Variants of a helical minibinder against the methyltransferase RsmD

The target is the 16S rRNA (guanine(966)-N(2))-methyltransferase RsmD from Bacillota: MPHVITGKNRGMKLLSPGKGDRTRPTEDKIKEAVFNVLQPLKADADVLDLFAGTGQIGIEFLSRGAGYVVFGEKSRSMAKILRENIRKTGQEEQSVVFVRDYREVIAGWTGAFDYVYLDPPFGYDMEKEAMAMLRRLHRVKPNGLVILESAAPAKGEEESASTYCGFELIFDRTYGRKRIRVFKEES

The starting design is a minibinder of 92 residues: SRKEMREDIAGAKQAVKDARAFIKLFKERKKLGSSEDNLEAMDMLLFLIAARIAELKVVILRYKHHEEVKEDIKEITAALKEIIAEYKKFLQ

The two are predicted to dock like this:
């Protein structure tokens, strides 16, 4: 089972739709790598976990001192698991779950975020559209970060653009089968 | 001032309470057989109201610690009231 790595909920196990323990070492390493890049985490940060799944990322943000997380998750069955995980960790008052398409979540929320986490289930078109909308609708605070989790690039298919949808690329590393990129909004 | 902060927070909390009562009423009307087009519009309305409620909760907490969000709480409170008022016409 995946679990909260660090913070006030450290060690708490999270429900998963599959056999979570079989992928836990890889998932834990990815989460650890992401939060190592993000530290020090802004205290009381506003966070968008746009493709939340079971909530592992958003819940980790809260455990580490984030102020609020907006969770987007299109699947009703996954949203049930997500809500139970939020309840198990005692995070309900710092959370909202929208069972909606990512475009509706971005358009419907009017505030801006310190951190936006993107782990879409499919190709680059969802990532590109999400980031373009975040930029166009001003959903990322000055100096805010967009974290993009995607599949590791095929051999010879690497891209090193210094900007993407108007955000500045500040970190790009592959961890096994996953690629983590971090983009920064202007000051 | 602290007096203005308490009044702004009280106003926002009242707007949230009113919005939650409206959500309950709206869901009851939805069960009574609205058209397919009305159901989609109603679902979008409920989402937007829930979003404004969540935004107010965030801003209220911050207002208690930092005055710099004073205008945000007022703006979001007004937006929530306006959304509800707009869609009360829908229920008539």
């Amino acid at each position: 089972m995946p679990h909260v790595i660090t913070g006030k909920n450290r060690g708490m196990k999270l429900l998963s739709p599959g056999k979570g323990d079989r992928t836990r070492p890889t998932e834990d390493k990815i989460k650890e790598a992401v939060f190592n890049v993000l530290q020090p985490l802004k205290a009381d940060a506003d966070v968008l976990d746009l493709f939340a799944g079971t909530g592992q990322i958003g819940i980790e943000f809260l455990s580490r001192g984030a102020g609020y997380v907006v969770f987007g998750e299109k699947s009703r069955s996954m949203a049930k698991i997500l809500r139970e995980n939020i309840r198990k960790t005692g995070q309900e008052e710092q959370s909202v779950v929208f069972v909606r398409d990512y475009r509706e979540v971005i358009a419907g929320w009017t505030g801006a975020f310190d951190y936006v986490y993107l782990d879409p289930p499919f190709g680059y078109d969802m990532e590109k559209e999400a980031m373009a909308m975040l930029r166009r609708l001003h959903r990322v605070k000055p100096n805010g970060l967009v974290i993009l989790e995607s599949a590791a690039p095929a051999k010879g298919e690497e891209e090193s653009a210094s900007t993407y949808c108007g955000f500045e690329l500040i970190f790009d590393r592959t961890y096994g089968r996953k690629r983590i990129r971090v983009f920064k909004e202007e000051s | 001032s602290r007096k203005e902060m308490r009044e702004d927070i009280a106003g926002a909390k009242q707007a949230v309470k009113d919005a939650r009562a409206f959500i309950k009423l709206f869901k009851e009307r939805k069960k009574l057989g609205s058209s397919e087009d009305n159901l989609e519009a109603m679902d979008m309305l409920l989402f937007l109201i829930a979003a404004r409620i969540a935004e107010l909760k965030v801003v209220i907490l911050r207002y208690k610690h930092h005055e710099e969000v004073k205008e945000d709480i007022k703006e979001i409170t007004a937006a929530l009231k306006e959304i509800i008022a707009e869609y009360k016409k829908f229920l008539q």

The site spans strand residues D46, Y68, V96 and F98 of the target, helix residues E104 and G108, and loop residues R100, W109 and T110. The binder lays its second helix across this mixed nonpolar and charged surface. All structures and rankings here come from computation, and none rests on an experimental measurement. Each variant is built from and compared with the template, the highest-ranked design so far, which is initially the starting design.

F47S ranks far lower than the template. Binder F47 rests against target F98, R100, E104 and G108, whereas the serine variant cannot be placed reliably on the target. A small hydroxyl side chain probably leaves bare the surface that the phenyl ring covers.

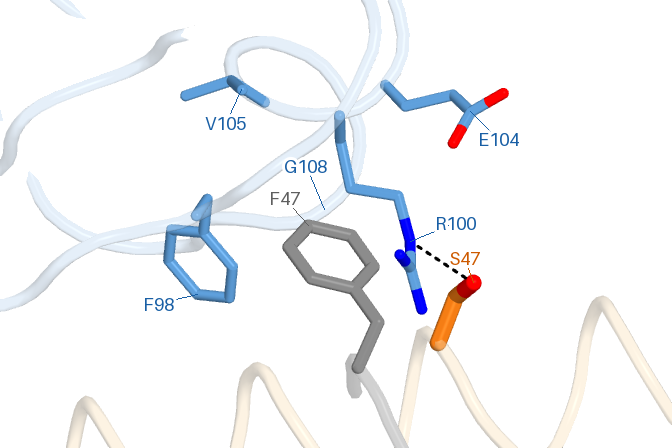
F47S beside target F98, R100, E104 and G108, with the old side chain in gray, the new one in orange and target residues in blue. Throughout, dashed lines are the polar contacts of just the one model drawn; a bond that most other predictions lack is treated as absent in the text.

R52V also ranks far lower. In the template, binder R52 donates a hydrogen bond to the backbone of target G108. Valine is short and has no side-chain donor, which may explain why no dependable complex is predicted.

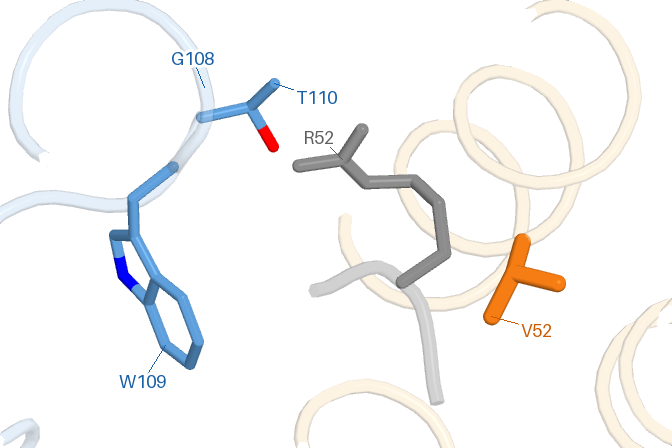
R52V laid onto the template's pose, near target G108, W109 and T110.

The double edit A50W/E55S ranks far below the template. Binder A50 only grazes target F98, and tryptophan finds no consistent contact despite its size. Binder E55 lies against target W109 and T110 and hydrogen-bonds to both the side chain and backbone of T110. Serine keeps the W109 contact and the side-chain bond, but loses the backbone bond and the packing with T110, which binder R52 now touches. Either edit could account for the decline.

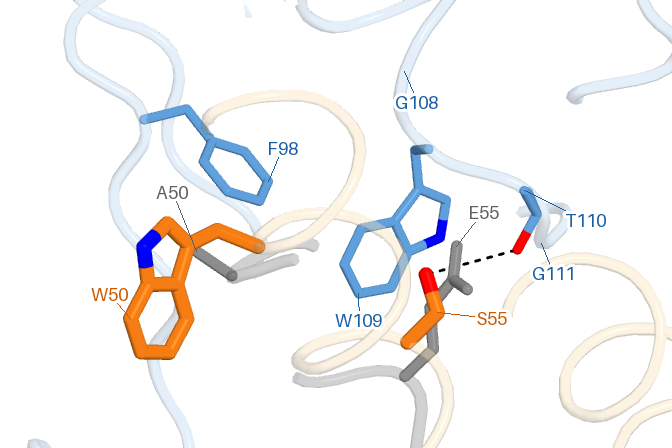
A50W/E55S with target F98, G108, W109 and T110.

With R52L/A54M, the design ranks far lower, and its placement is uncertain. Leucine cannot reproduce the bond from binder R52 to target G108. Binder A54 sits against target V96 and W109, where there may be too little room for methionine, although the two effects cannot be separated.

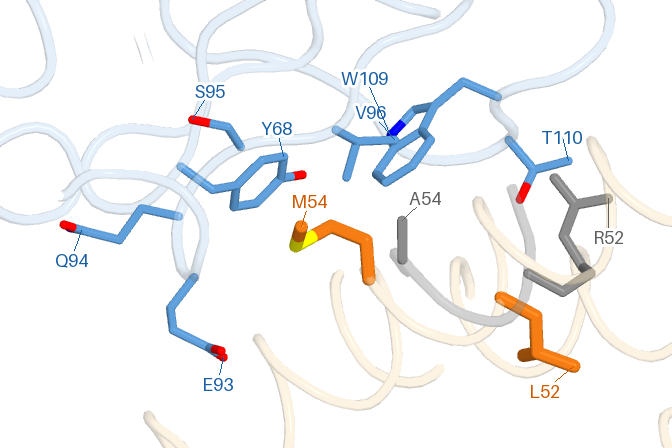
R52L/A54M with target Y68, V96, W109 and T110.

F47I ranks far lower as well. No reliable arrangement replaces the one in which the binder's ring meets target F98, R100, E104 and G108. Isoleucine is nonpolar but branches near the backbone and has no flat face, suggesting that hydrophobicity alone is insufficient here.

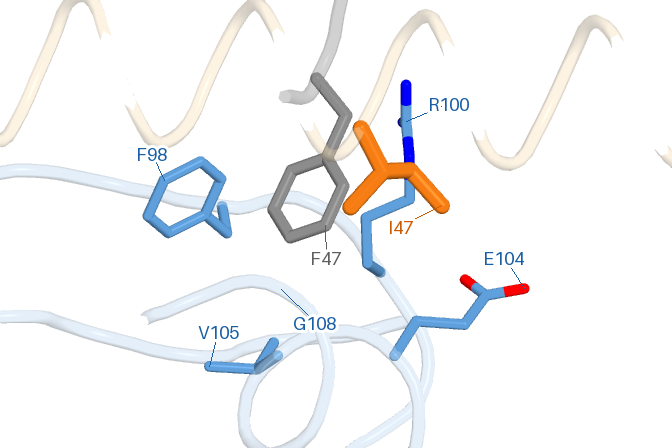
F47I among target F98, R100, E104, V105 and G108.

The F47E variant ranks far lower and has no well-defined position on the target. Glutamate removes the aromatic packing against target F98 and would bring a negative charge near target E104. Any attraction to target R100 appears unable to compensate.

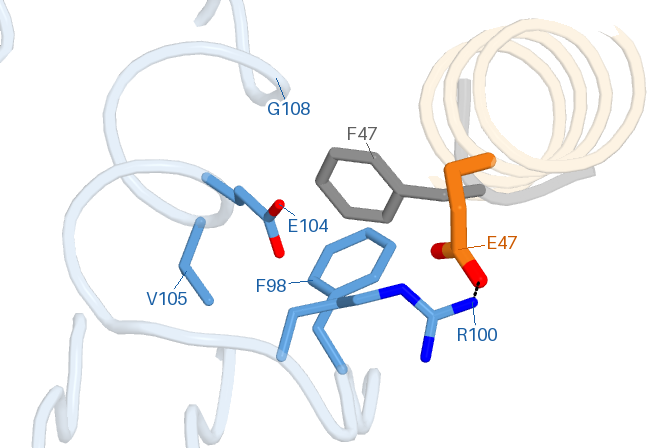
F47E alongside target F98, R100 and E104.

Combining A54L/R62D gives a far lower rank, with no trustworthy model of the complex. Leucine may crowd target V96 and W109, against which alanine fits. Binder R62 forms a salt bridge with target D46, and aspartate would turn that pair repulsive, even while removing a positive charge near target K141. The share of each edit is unknown.

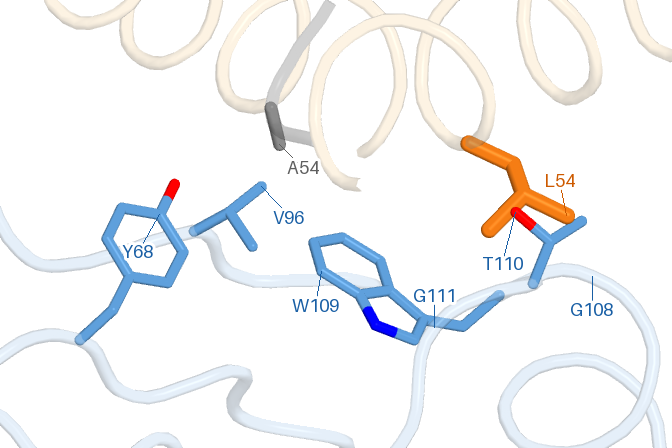
A54L superimposed on the template's pose, with target Y68, V96 and W109.

L48Q ranks about level with the template and is not carried forward. Binder L48 makes only marginal contact with target G108, and glutamine has no persistent partner. Little direct contact is at stake, which is consistent with the unchanged rank.

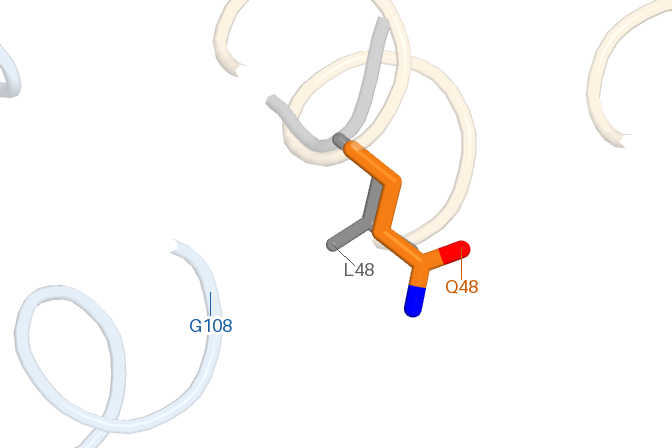
L48Q next to target G108.

D43W/F47S ranks far lower, and the binder's position is unresolved. Binder D43 hydrogen-bonds through its backbone to target R100, an interaction that tryptophan could in principle retain. Since removing the ring at binder position 47 is already very costly alone, the result shows only that tryptophan does not rescue that loss.

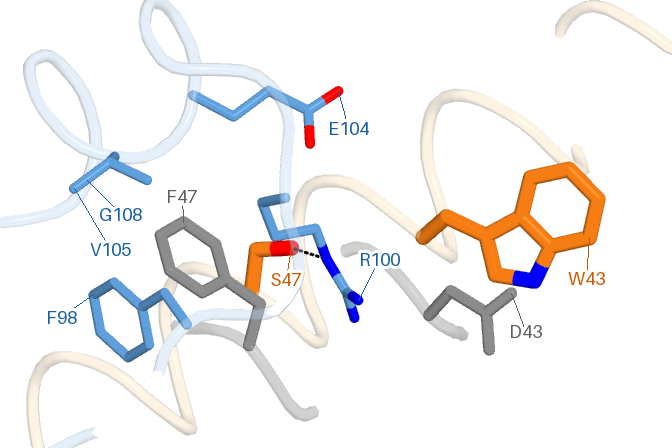
D43W/F47S with target F98, R100, E104 and G108.

For A54I/R62M, the rank is again far lower, without a credible placement. Methionine gives up the salt bridge from binder R62 to target D46, and isoleucine adds branched bulk where alanine meets target V96 and W109. A tight space is plausible, but these enlargements of binder A54 each come with the loss of an interface arginine.

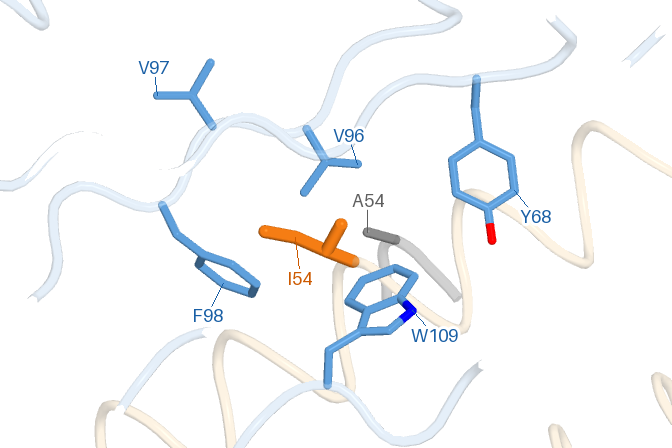
A54I with target Y68, V96, F98 and W109.

F47L/R52K ranks far lower, although it preserves both nonpolar character and positive charge. The predicted complex is too uncertain for new contacts to be assigned. Leucine may cover the patch around target F98 less well than phenylalanine, and lysine may not match the reach of arginine toward the target G108 backbone.

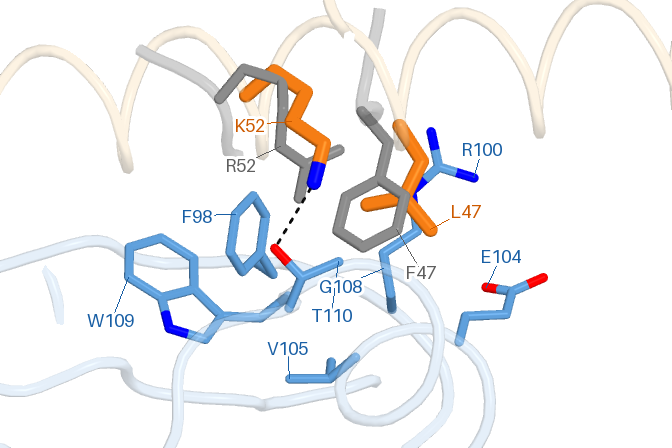
F47L/R52K with target F98, R100, G108 and T110.

E55Q/V58R ranks far higher and becomes the template. Binder V58 touches only target Y68, while arginine keeps that contact and adds a salt bridge to target D46, despite approaching the positive target K141. Binder Q55 retains the packing with target W109 and a hydrogen bond to target T110, but loses the backbone bond and packing there. Elsewhere, binder L61 meets target E93, binder E67 lies against the similarly charged target D44, and binder R62 is no longer near K141. Arginine plausibly suits this spot because its aliphatic stem can rest on the tyrosine while its tip reaches the aspartate, but neither edit is tested alone.

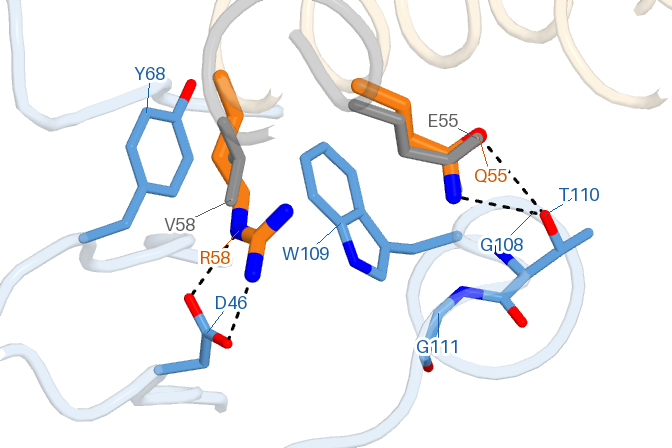
E55Q/V58R with target D46, Y68, W109 and T110.

Against the new template, F47K/A50E ranks far lower and cannot be positioned with confidence. Binder F47 packs against target F98 and binder A50 brushes it, so the edits would put two charges beside a nonpolar ring. The lost packing and the cost of shielding those charges from water may both contribute.

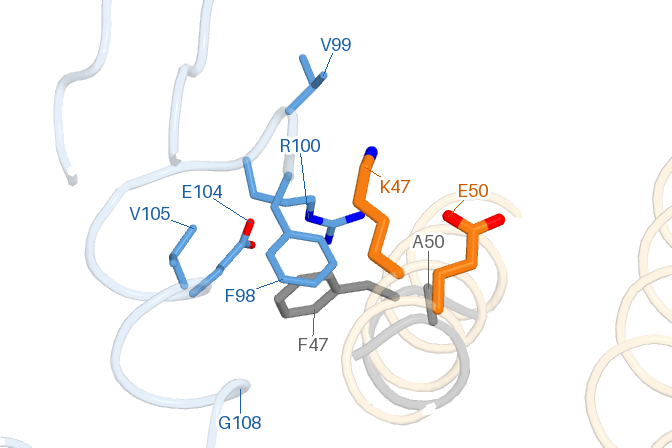
F47K/A50E overlaid on the template's pose, with target F98, R100 and E104.

L48S ranks far lower. Like glutamine earlier, serine loses the faint contact with target G108. Here binder A51 also parts from target F98, binder L61 from target E93, and binder E67 from the like charge of target D44. The local contacts do not explain so large a drop. Serine may support the helix less well than leucine or glutamine, though the two edits are made on different templates.

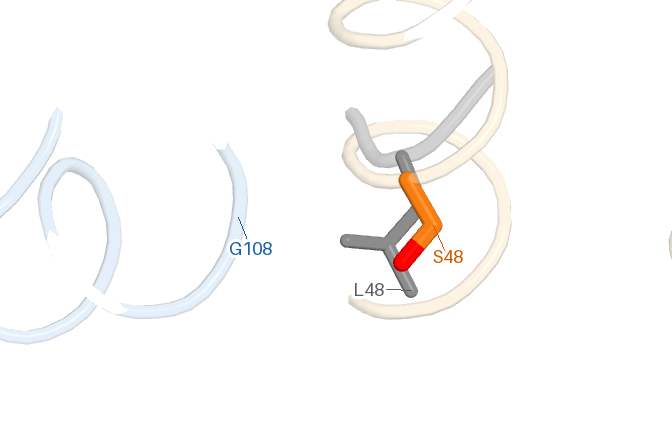
L48S beside target G108.

Q55S ranks lower than the template. Serine still touches target W109 but loses the glutamine's hydrogen bond to target T110. Binder R52 trades its bond to target G108 for packing against T110, and binder L61 leaves target E93. Several apparent gains do not offset this: binder H66 bonds to target D44, and binder R58 packs against target D46 and clears target K141. Serine may simply offer too little surface to the tryptophan.

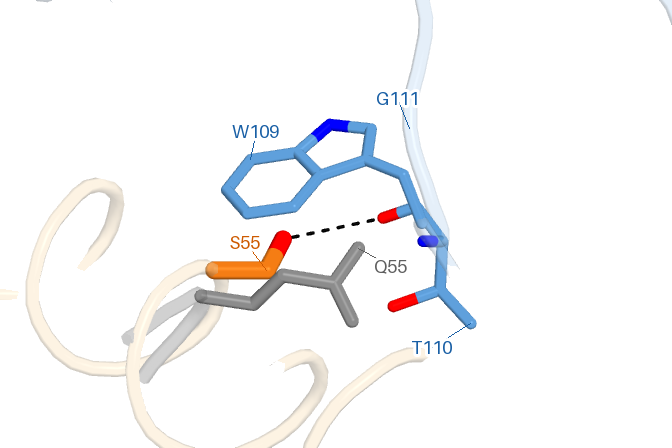
Q55S with target W109, T110 and G111.

Made alone, F47L ranks far lower. Leucine reaches the same target residues as phenylalanine (F98, R100, E104 and G108), but the surrounding interface deteriorates. Binder M44, A51 and R52 lose their respective contacts with target E104, F98 and G108, and binder D43 comes close to the like-charged E104. The ring therefore seems to set how the neighboring helical turns sit on the target.

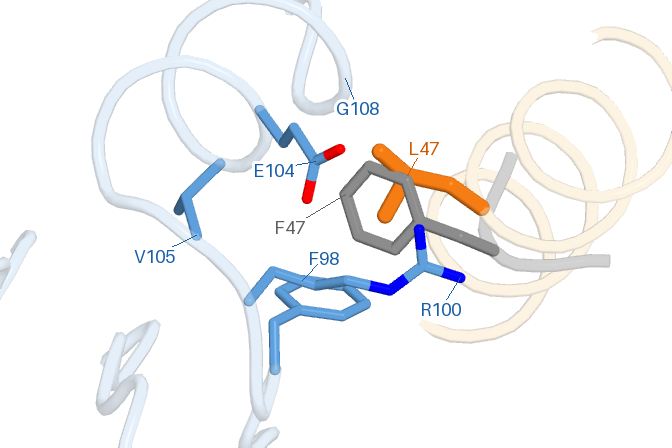
F47L among target F98, R100, E104, V105 and G108.

Q55V ranks higher and is adopted as the template. Valine keeps the packing against target W109 and gives up the hydrogen bond to target T110. Serine loses that bond too, so the difference may lie in the larger nonpolar surface that valine presents to the indole ring. Distant changes may also contribute. Binder E4, on the first helix, gains salt bridges to target K42 and K141, albeit near the acidic target D114, while binder E67 and E71 are no longer close to the like charges of target D44 and D46, respectively.

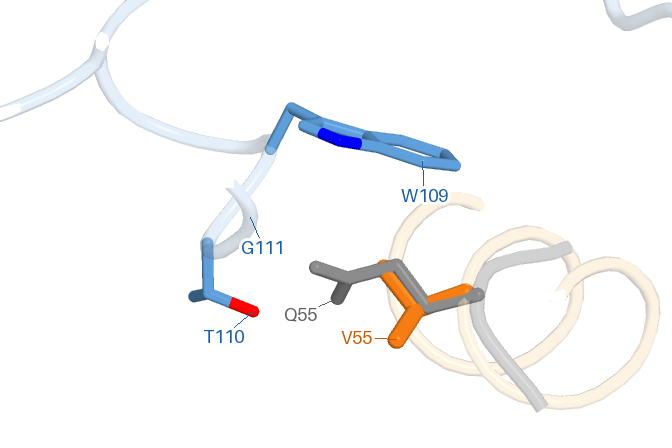
Q55V with target W109, T110 and G111.

The best design overall carries E55V/V58R relative to the starting design, ranks far higher than it and has a confidently predicted interface: SRKEMREDIAGAKQAVKDARAFIKLFKERKKLGSSEDNLEAMDMLLFLIAARIAVLKRVILRYKHHEEVKEDIKEITAALKEIIAEYKKFLQ

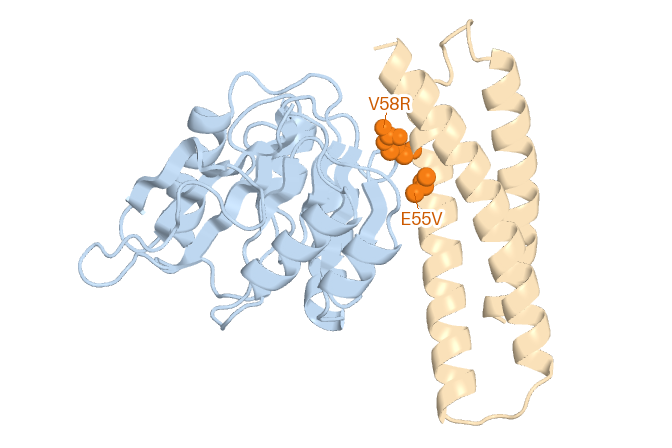
The whole final complex, with the target in pale blue, the binder in pale orange and the E55V/V58R side chains as orange spheres.

The predictions favor a binder helix with a nonpolar center flanked by charged residues. Phenylalanine at binder position 47, against target F98, R100, E104 and G108, is the best-supported preference. Arginine is favored at position 52, where it reaches the target G108 backbone, and valine at position 55 outranks glutamine and serine against target W109. Binder A51 and A54 fit against target F98, V96 and W109, while binder M44 and L61 add packing with target E104 and Q94. In the final model, binder R58 and R62 both pair with target D46, binder D43 with target R100, and binder E4 with target K42 and K141, although no variant isolates these salt bridges.

The predictions disfavor small, aliphatic or charged replacements for binder F47, removal of R52, and serine at positions 48 and 55. On the weaker evidence of paired edits, they also favor keeping positions 50 and 54 small and retaining positive side chains at positions 58 and 62, opposite the target's acidic D46.